User: The target is the HAD-superfamily hydrolase, subfamily IA, variant 1, from Lactobacillaceae.

Target sequence: MKYSTLLFDVDDTLLNFQAAEHDALKKLFQTIGQPLTTEVYADYHQFNEQLWQQYELGEISRQTLLDTRFRRFFDHYGQVVDGKAYEQRYRSFLAEGHSPMPQAKQLLADLSASHDIYVVTNGIAKTQHRRLNESGLAPYFTNVFASETVGVQKPNPGFFDYVAHNIQGFSKDQSLVIGDSLTSDIKGANLYGLDSVWFNPTHQPNTIRLKPTYEIDHLLRLEAIV

Starting minibinder: QESIFEVYGRIQQGLYKAMPDLPEEEYRAVFRAFRQFYIERGLADDFRPMTFEEFAAIVRKVLPDSKDATEEKLREAYDAF

A model of the two together, with the target as the first chain:
Amino acid sequence: MKYSTLLFDVDDTLLNFQAAEHDALKKLFQTIGQPLTTEVYADYHQFNEQLWQQYELGEISRQTLLDTRFRRFFDHYGQVVDGKAYEQRYRSFLAEGHSPMPQAKQLLADLSASHDIYVVTNGIAKTQHRRLNESGLAPYFTNVFASETVGVQKPNPGFFDYVAHNIQGFSKDQSLVIGDSLTSDIKGANLYGLDSVWFNPTHQPNTIRLKPTYEIDHLLRLEAIV
Amino acid sequence: QESIFEVYGRIQQGLYKAMPDLPEEEYRAVFRAFRQFYIERGLADDFRPMTFEEFAAIVRKVLPDSKDATEEKLREAYDAF
């Protein structure tokens, strides 16, 4: 066994965030009597990704992102909305989205008896807790570290420093970060000096100068690494 | 009402209180065995607190030769639940 401690991202690593996002936005649009078109969803997805990238860079606070994202999004379409009310509705619908990524449950079941497994997420703590519980994945994790609770976000090395100080017996050389985001998970792991696995099922090109320690295209490949 | 992460925290606190000198790898092994107990039950939507008998059986299985796994220390650790 090479890695005794596994630090997993949730969204688009263990749980299908894109499916949850699409379904939650569709439900929000139903509450306002509007269909969600493919074009509008694509616009939202790109807009939301840009906001979370700004959050990762420290350019916008989480609170400002959540308080304003729907007001700003609908303003682009000439609609004035109560952004905070829309955010609250959307987050309750998003928490209902808990479809596991392919092989996620099998992987966690295979590794849980021999490895200590943790969640590391930039998502909202309450939302991620509900999604982990309702997906049936929560019992596999010893704990969840959300940037909201920690007070800083991936890729800031202060995030992983907090994680390291809050895992008893933590060792950098026996710890592995697993995630789909080069700019969050892989960069954060590299900056803190942790080995990393880039989960890249769609074979996207590496757009950053820092290389992951490993790259996989399906989750069960981890069993040969850990 | 209580999340599984709160249950896990109480288990860890009880073990540390009752068995403060247990080697780190033995703490991790015992905790993994408790987690497996709740995986089997939590996947069935029931993560009720385990009985003392279940608790003691798990610790004794993982630490069969431990001087620290006495009835008295097991009850002290369990009382943290």

Advisor: All structures and binding effects discussed here are predicted by computation rather than measured in a laboratory.

User: What does the first step, R35->N/Y38->V, do to the binder?

Advisor: It is predicted to diminish binding sharply, so the starting design remains the reference, the best so far. Binder R35, on helix 2, hydrogen-bonds to the backbone of target S112, H115 and Y140, while binder Y38 has no steady contact. The variant cannot be placed reliably. Asparagine is probably too short to span those backbone groups, though either mutation could contribute.

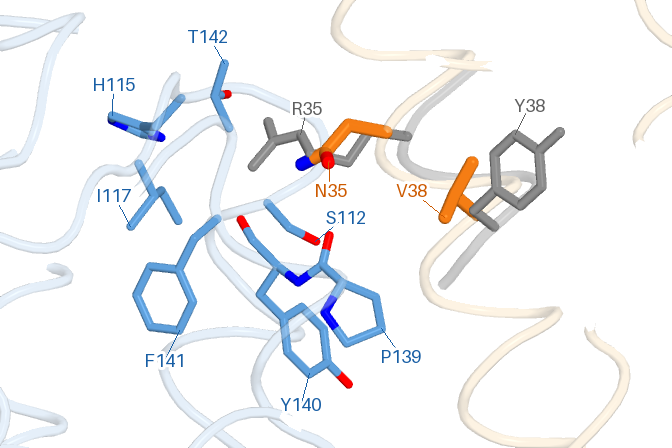
R35->N/Y38->V overlaid on the reference pose, with old side chains gray, new ones orange and target residues, including S112, H115 and Y140, blue. Dashes in these pictures mark polar contacts in a single prediction; the text goes by what most predictions agree on, which may be fewer bonds.

User: And R35->N/G42->Y?

Advisor: Predicted affinity is again far lower, with no dependable bound arrangement. Binder G42 sits in a loop without steady target contact. The mutation common to both steps suggests that losing arginine's hydrogen bonds is costly.

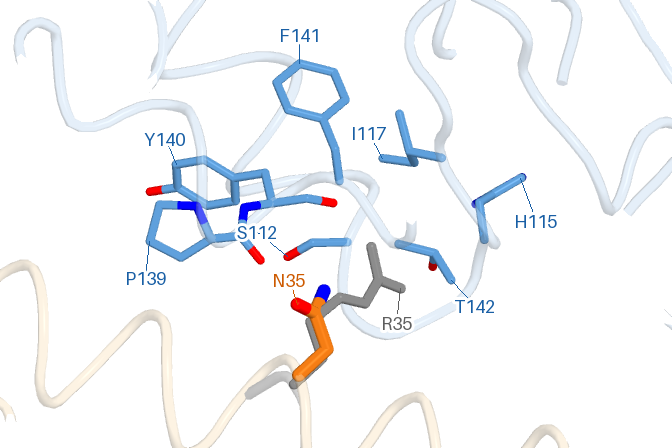
R35->N overlaid near target S112, H115 and Y140.

User: What about L74->I?

Advisor: This mutation is predicted to boost binding, and I74 enters the reference. Neither side chain at this helix 4 position steadily touches the target, and elsewhere binder Y16 loses its hydrogen bond to target Q168. The contacts do not explain the gain.

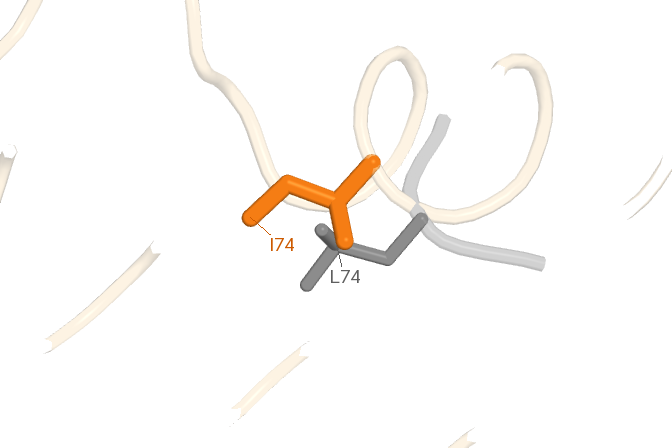
L74->I, with no target residue close enough to draw.

User: How does F5->V/I39->E fare?

Advisor: Predicted affinity is much lower. Binder F5, on helix 1, rests against target A138, F141, N143 and V144, and binder I39, on helix 2, against target P139 and Y140. The variant's placement is uncertain. Valine may leave a gap, while glutamate would bring charge to a largely nonpolar contact.

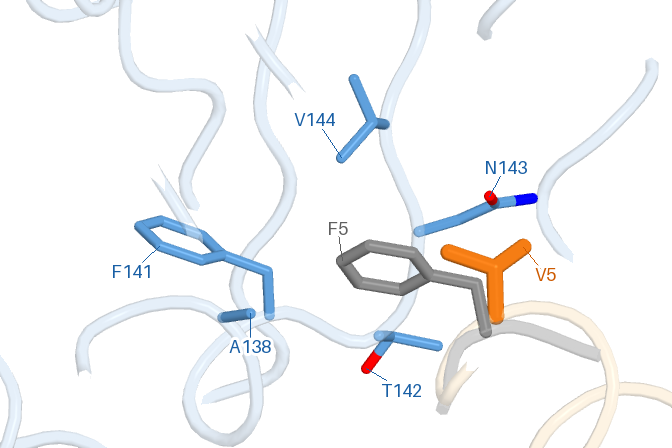
F5->V overlaid near target A138, F141 and V144.

User: What happens with Y8->L/F31->T?

Advisor: The pair is predicted to diminish binding greatly, leaving no convincing complex. Binder Y8 and F31 both lean on target T142, and the tyrosine hydrogen-bonds to the backbone of target P139. Leucine cannot supply that bond, and removing both rings probably leaves the surface poorly covered.

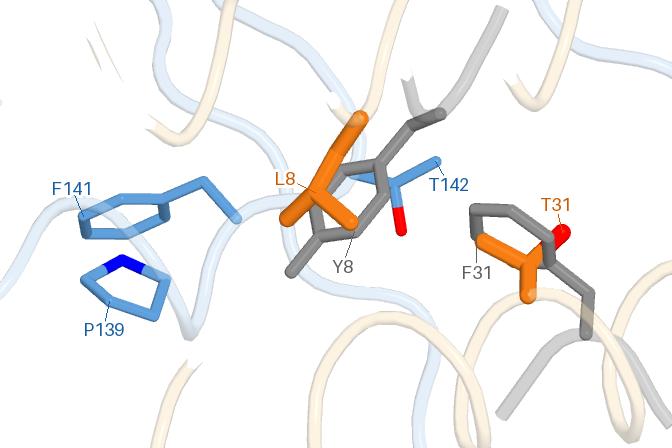
Y8->L/F31->T beside target P139, F141 and T142.

User: And E24->L/R35->Y?

Advisor: Predicted affinity is far lower. In the reference, binder E24 touches target G169, while binder R35 bonds to the backbone of target S112 and H115 and lies against Y140. No reliable pose emerges for the variant. Tyrosine is large, but probably cannot replace arginine's several hydrogen-bond donors.

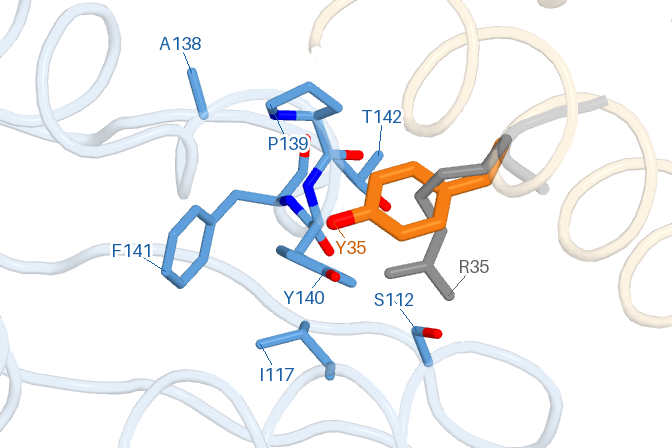
R35->Y overlaid near target S112, P139 and Y140.

User: What does F5->W/Y27->F do?

Advisor: It is predicted to boost binding, and both mutations join the reference. Binder W5 retains contact with target A138, N143 and V144, reaches H129 and L132, and hydrogen-bonds to the backbone of A138 and F141. Tryptophan's broader ring and NH donor plausibly suit this patch. Binder F27 also settles against target Q168, which the tyrosine only grazes, so either mutation may help.

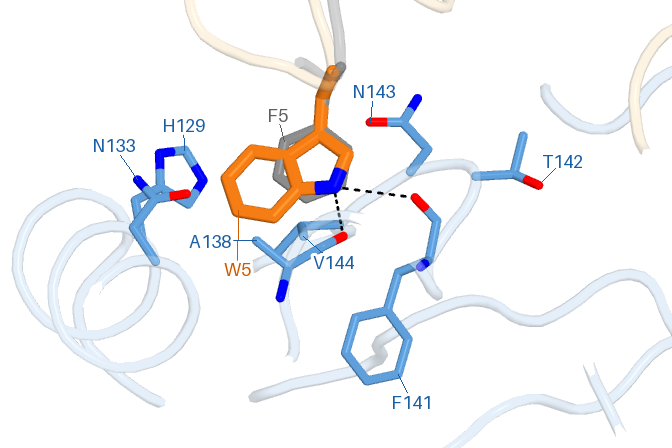
F5->W beside target H129, A138, F141 and V144.

User: How about W5->F/A44->G?

Advisor: Predicted affinity is lower. Phenylalanine gives up the contacts with target H129 and L132 and both backbone hydrogen bonds, a likely cause. Binder loop position 44 has no steady contact either way, and a new contact between binder R35 and target P139 does not compensate.

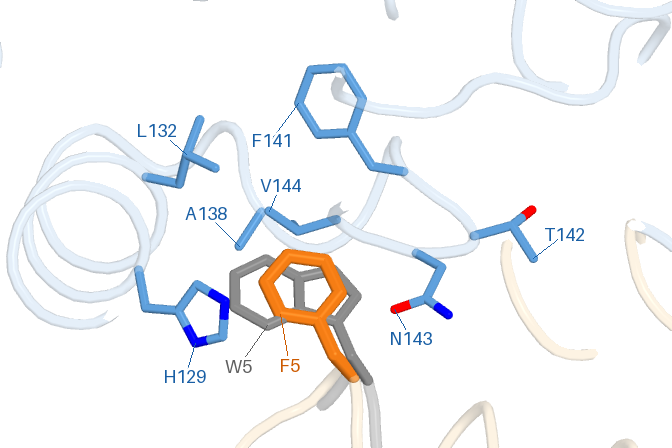
W5->F beside target H129, L132, A138 and F141.

User: And Y8->R/E24->H?

Advisor: This step is predicted to diminish binding severely, and the binder has no trustworthy placement. Binder Y8 lies against target P139, F141 and T142 while bonding to the proline's backbone, a fit that flexible, charged arginine may not reproduce. The mutation beside target G169 could also matter.

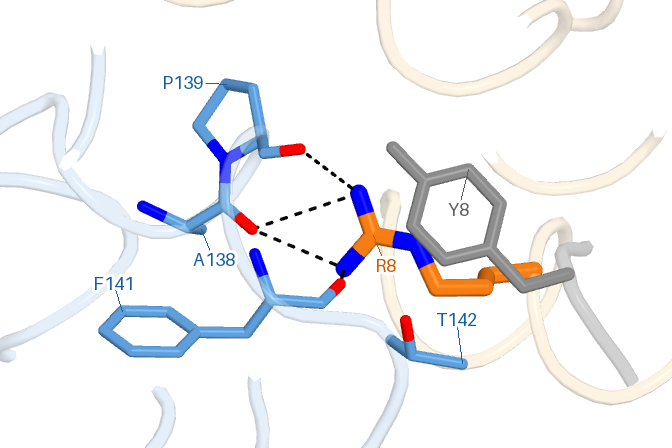
Y8->R beside target P139, F141 and T142.

User: What comes of I4->T/R35->P?

Advisor: Much lower predicted affinity, with no credible docking. Threonine makes binder position 4, which touches target A138, more polar. Proline cannot make arginine's hydrogen bonds to target S112, H115 and T142, and may also distort binder helix 2.

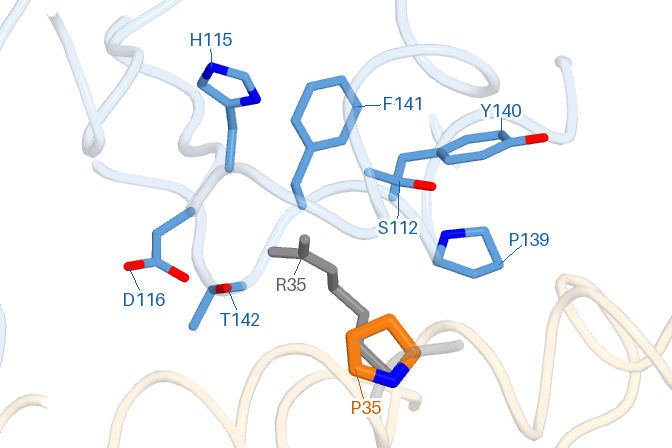
R35->P overlaid near target S112, H115 and T142.

User: What about W5->M?

Advisor: On its own, this mutation is predicted to diminish binding steeply. Methionine touches only target A138 and F141 and forms neither backbone hydrogen bond. Binder I4 gains contact with target P139, but binder Y8 loses target T142. This step isolates position 5, suggesting that a flexible hydrophobic chain cannot substitute for the broad ring.

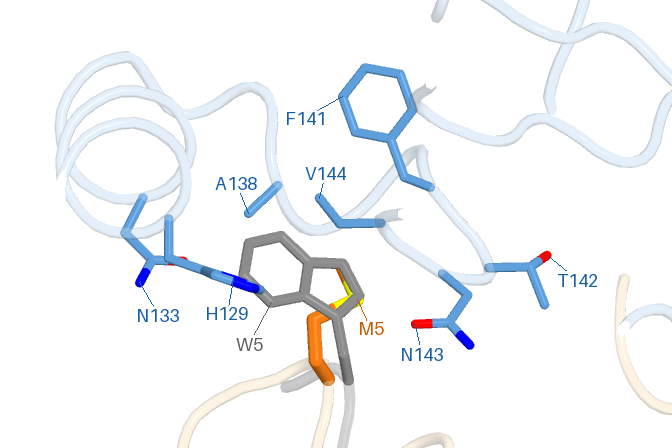
W5->M beside target H129, A138, F141 and V144.

User: And S3->N/W5->F?

Advisor: Predicted affinity is lower. Binder loop position 3 goes from no steady contact to brushing target H129, and binder R35 gains a bond to the backbone of target Y140. Phenylalanine again lacks tryptophan's reach and hydrogen bonds, which appears to outweigh those additions.

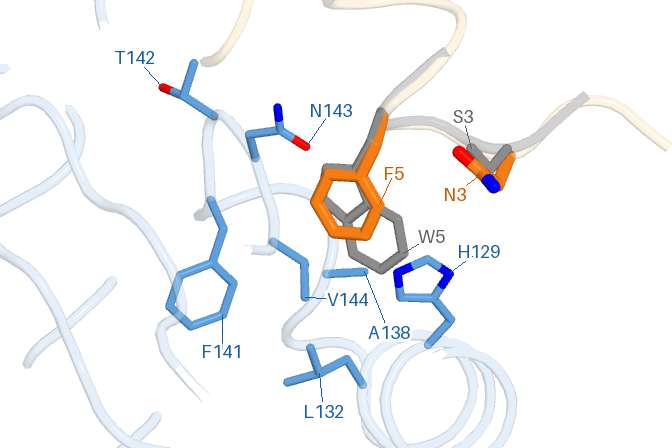
S3->N/W5->F beside target H129, L132 and A138.

User: How does I4->F/R32->K turn out?

Advisor: It is predicted to diminish binding substantially. At binder position 32, lysine keeps the backbone bond to target A113 but loses the salt bridge with D116 and the packing against S114 and H115. Binder F4 adds contact with target P139 and bonds through its own backbone to target N133. The pose shifts, and binder W5 trades its bonds to target A138 and F141 for one to H129. The new contacts seem to come at the expense of more useful ones.

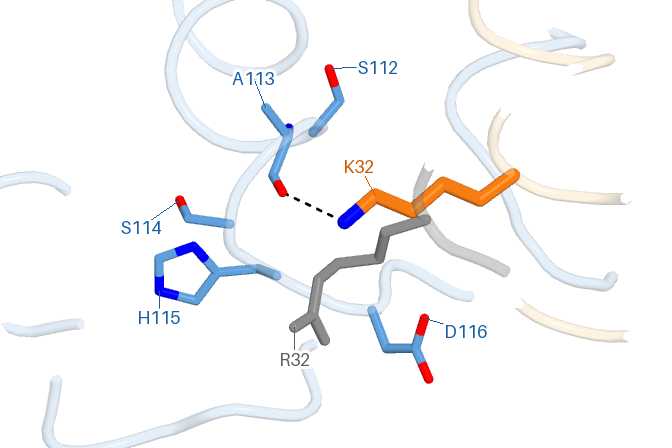
R32->K beside target A113, S114, H115 and D116.

User: And R32->M/R35->N?

Advisor: Predicted affinity is far lower, and the binding position is unresolved. The two binder arginines engage the target backbone at S112, A113 and H115 and the charge of D116. Neutral replacements probably dismantle that network.

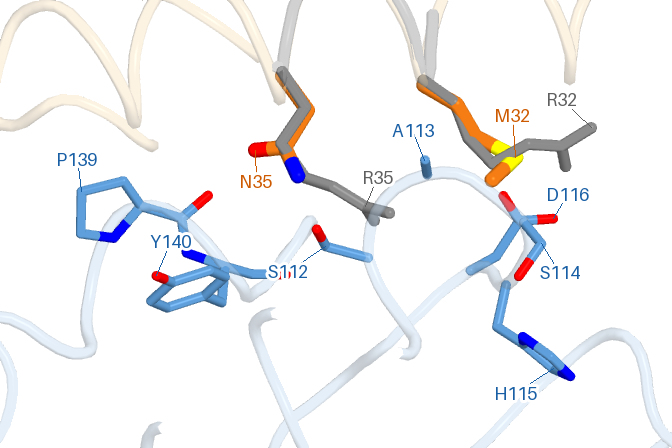
R32->M/R35->N overlaid near target S112, A113, H115 and D116.

User: What does W5->F/Q36->R do?

Advisor: The pair is predicted to diminish binding heavily. Besides the familiar losses at position 5, binder Q36's hydrogen bond to target S112 gives way to an arginine that only skims target A113. The drop exceeds those of the other W5->F steps, suggesting an added cost at position 36.

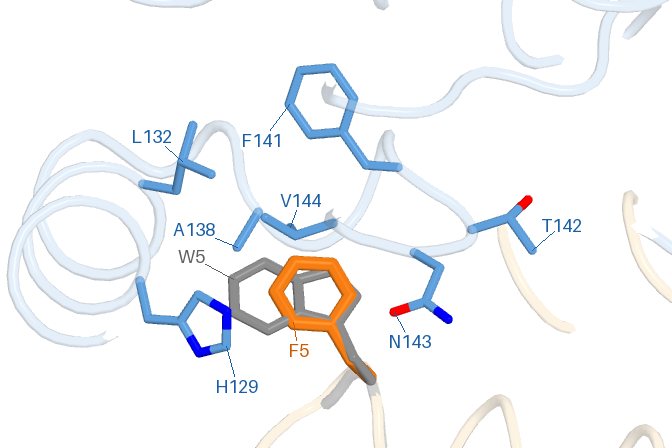
W5->F beside target H129, L132, A138 and F141.

User: How about E24->V/R48->E?

Advisor: Predicted affinity is higher, so the reference takes both mutations. Binder V24 touches target G169 more lightly than glutamate does, and binder loop position 48 has no steady contact before or after. These contacts neither explain the gain nor show which mutation supplies it.

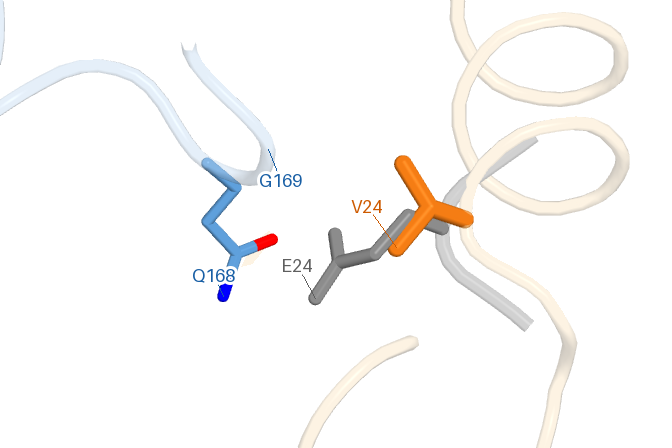
E24->V beside target Q168 and G169.

User: And Q13->N/E76->A?

Advisor: Predicted affinity is essentially unchanged, and the reference stays. These binder positions, on helices 1 and 4, make no lasting target contact in either version, which fits their tolerance.

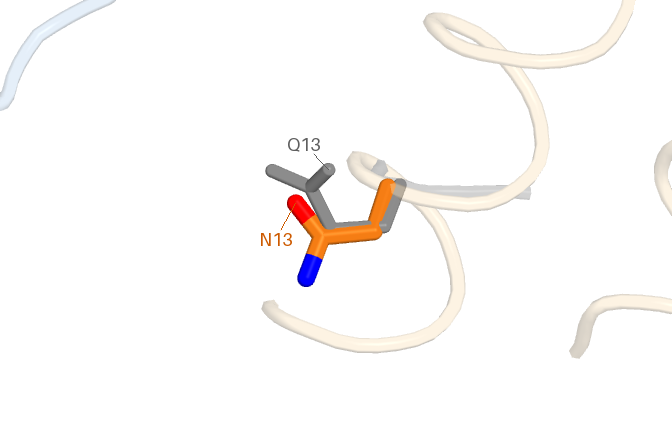
Q13->N, with no target residue close enough to draw.

User: What happens with Y8->I/F27->W?

Advisor: This step is predicted to diminish binding sharply, with no well-defined complex. Isoleucine lacks the ring and hydroxyl that binder Y8 presents to target P139, F141 and T142. Tryptophan at binder position 27 might also crowd target Q168.

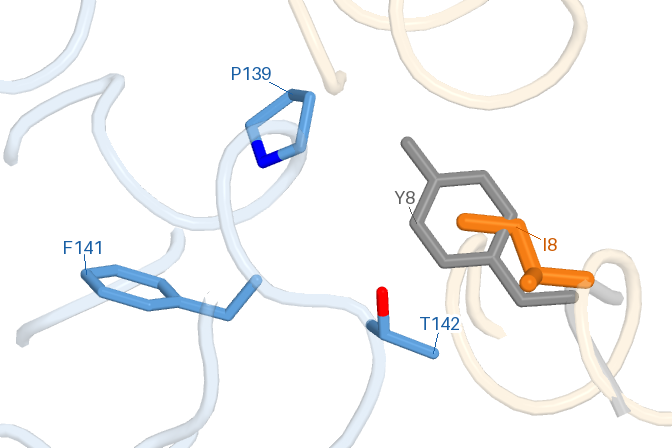
Y8->I overlaid near target P139, F141 and T142.

User: Which design is best overall?

Advisor: The reference carrying F5->W/E24->V/Y27->F/R48->E/L74->I, whose predicted affinity is far higher than the starting design's and whose interface is modelled with confidence.

Final sequence: QESIWEVYGRIQQGLYKAMPDLPVEEFRAVFRAFRQFYIERGLADDFEPMTFEEFAAIVRKVLPDSKDATEEKIREAYDAF

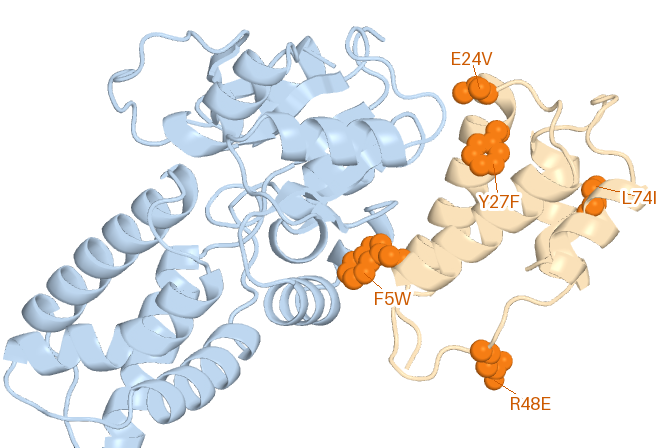
The whole final complex, target pale blue and binder pale orange, with side chains that differ from the start as orange spheres.

User: What does this target want from a binder?

Advisor: The predictions favor aromatic side chains on helix 1 that both pack and donate hydrogen bonds. The clearest case is binder W5, which spans target H129, L132, A138, N143 and V144 and bonds to the target backbone. Binder Y8 plays a similar role around target P139.

On helix 2, they favor long, charged donors: binder R35 for the backbone of target S112, H115 and Y140, and binder R32 for target A113 and D116. Binder Q36 adds a neutral hydrogen bond to target S112, while binder F27, F31 and I39 pack against target Q168, T142 and P139 with Y140, respectively. These positions change only in paired mutations, so their individual importance is inferred. Binder R28 also forms a salt bridge with target D116, but is never varied.

The predictions argue against shrinking binder position 5, removing the tyrosine at 8, or replacing the arginines at 32 and 35. They also favor keeping I74 and the V24 and E48 pair, for reasons the contacts do not reveal.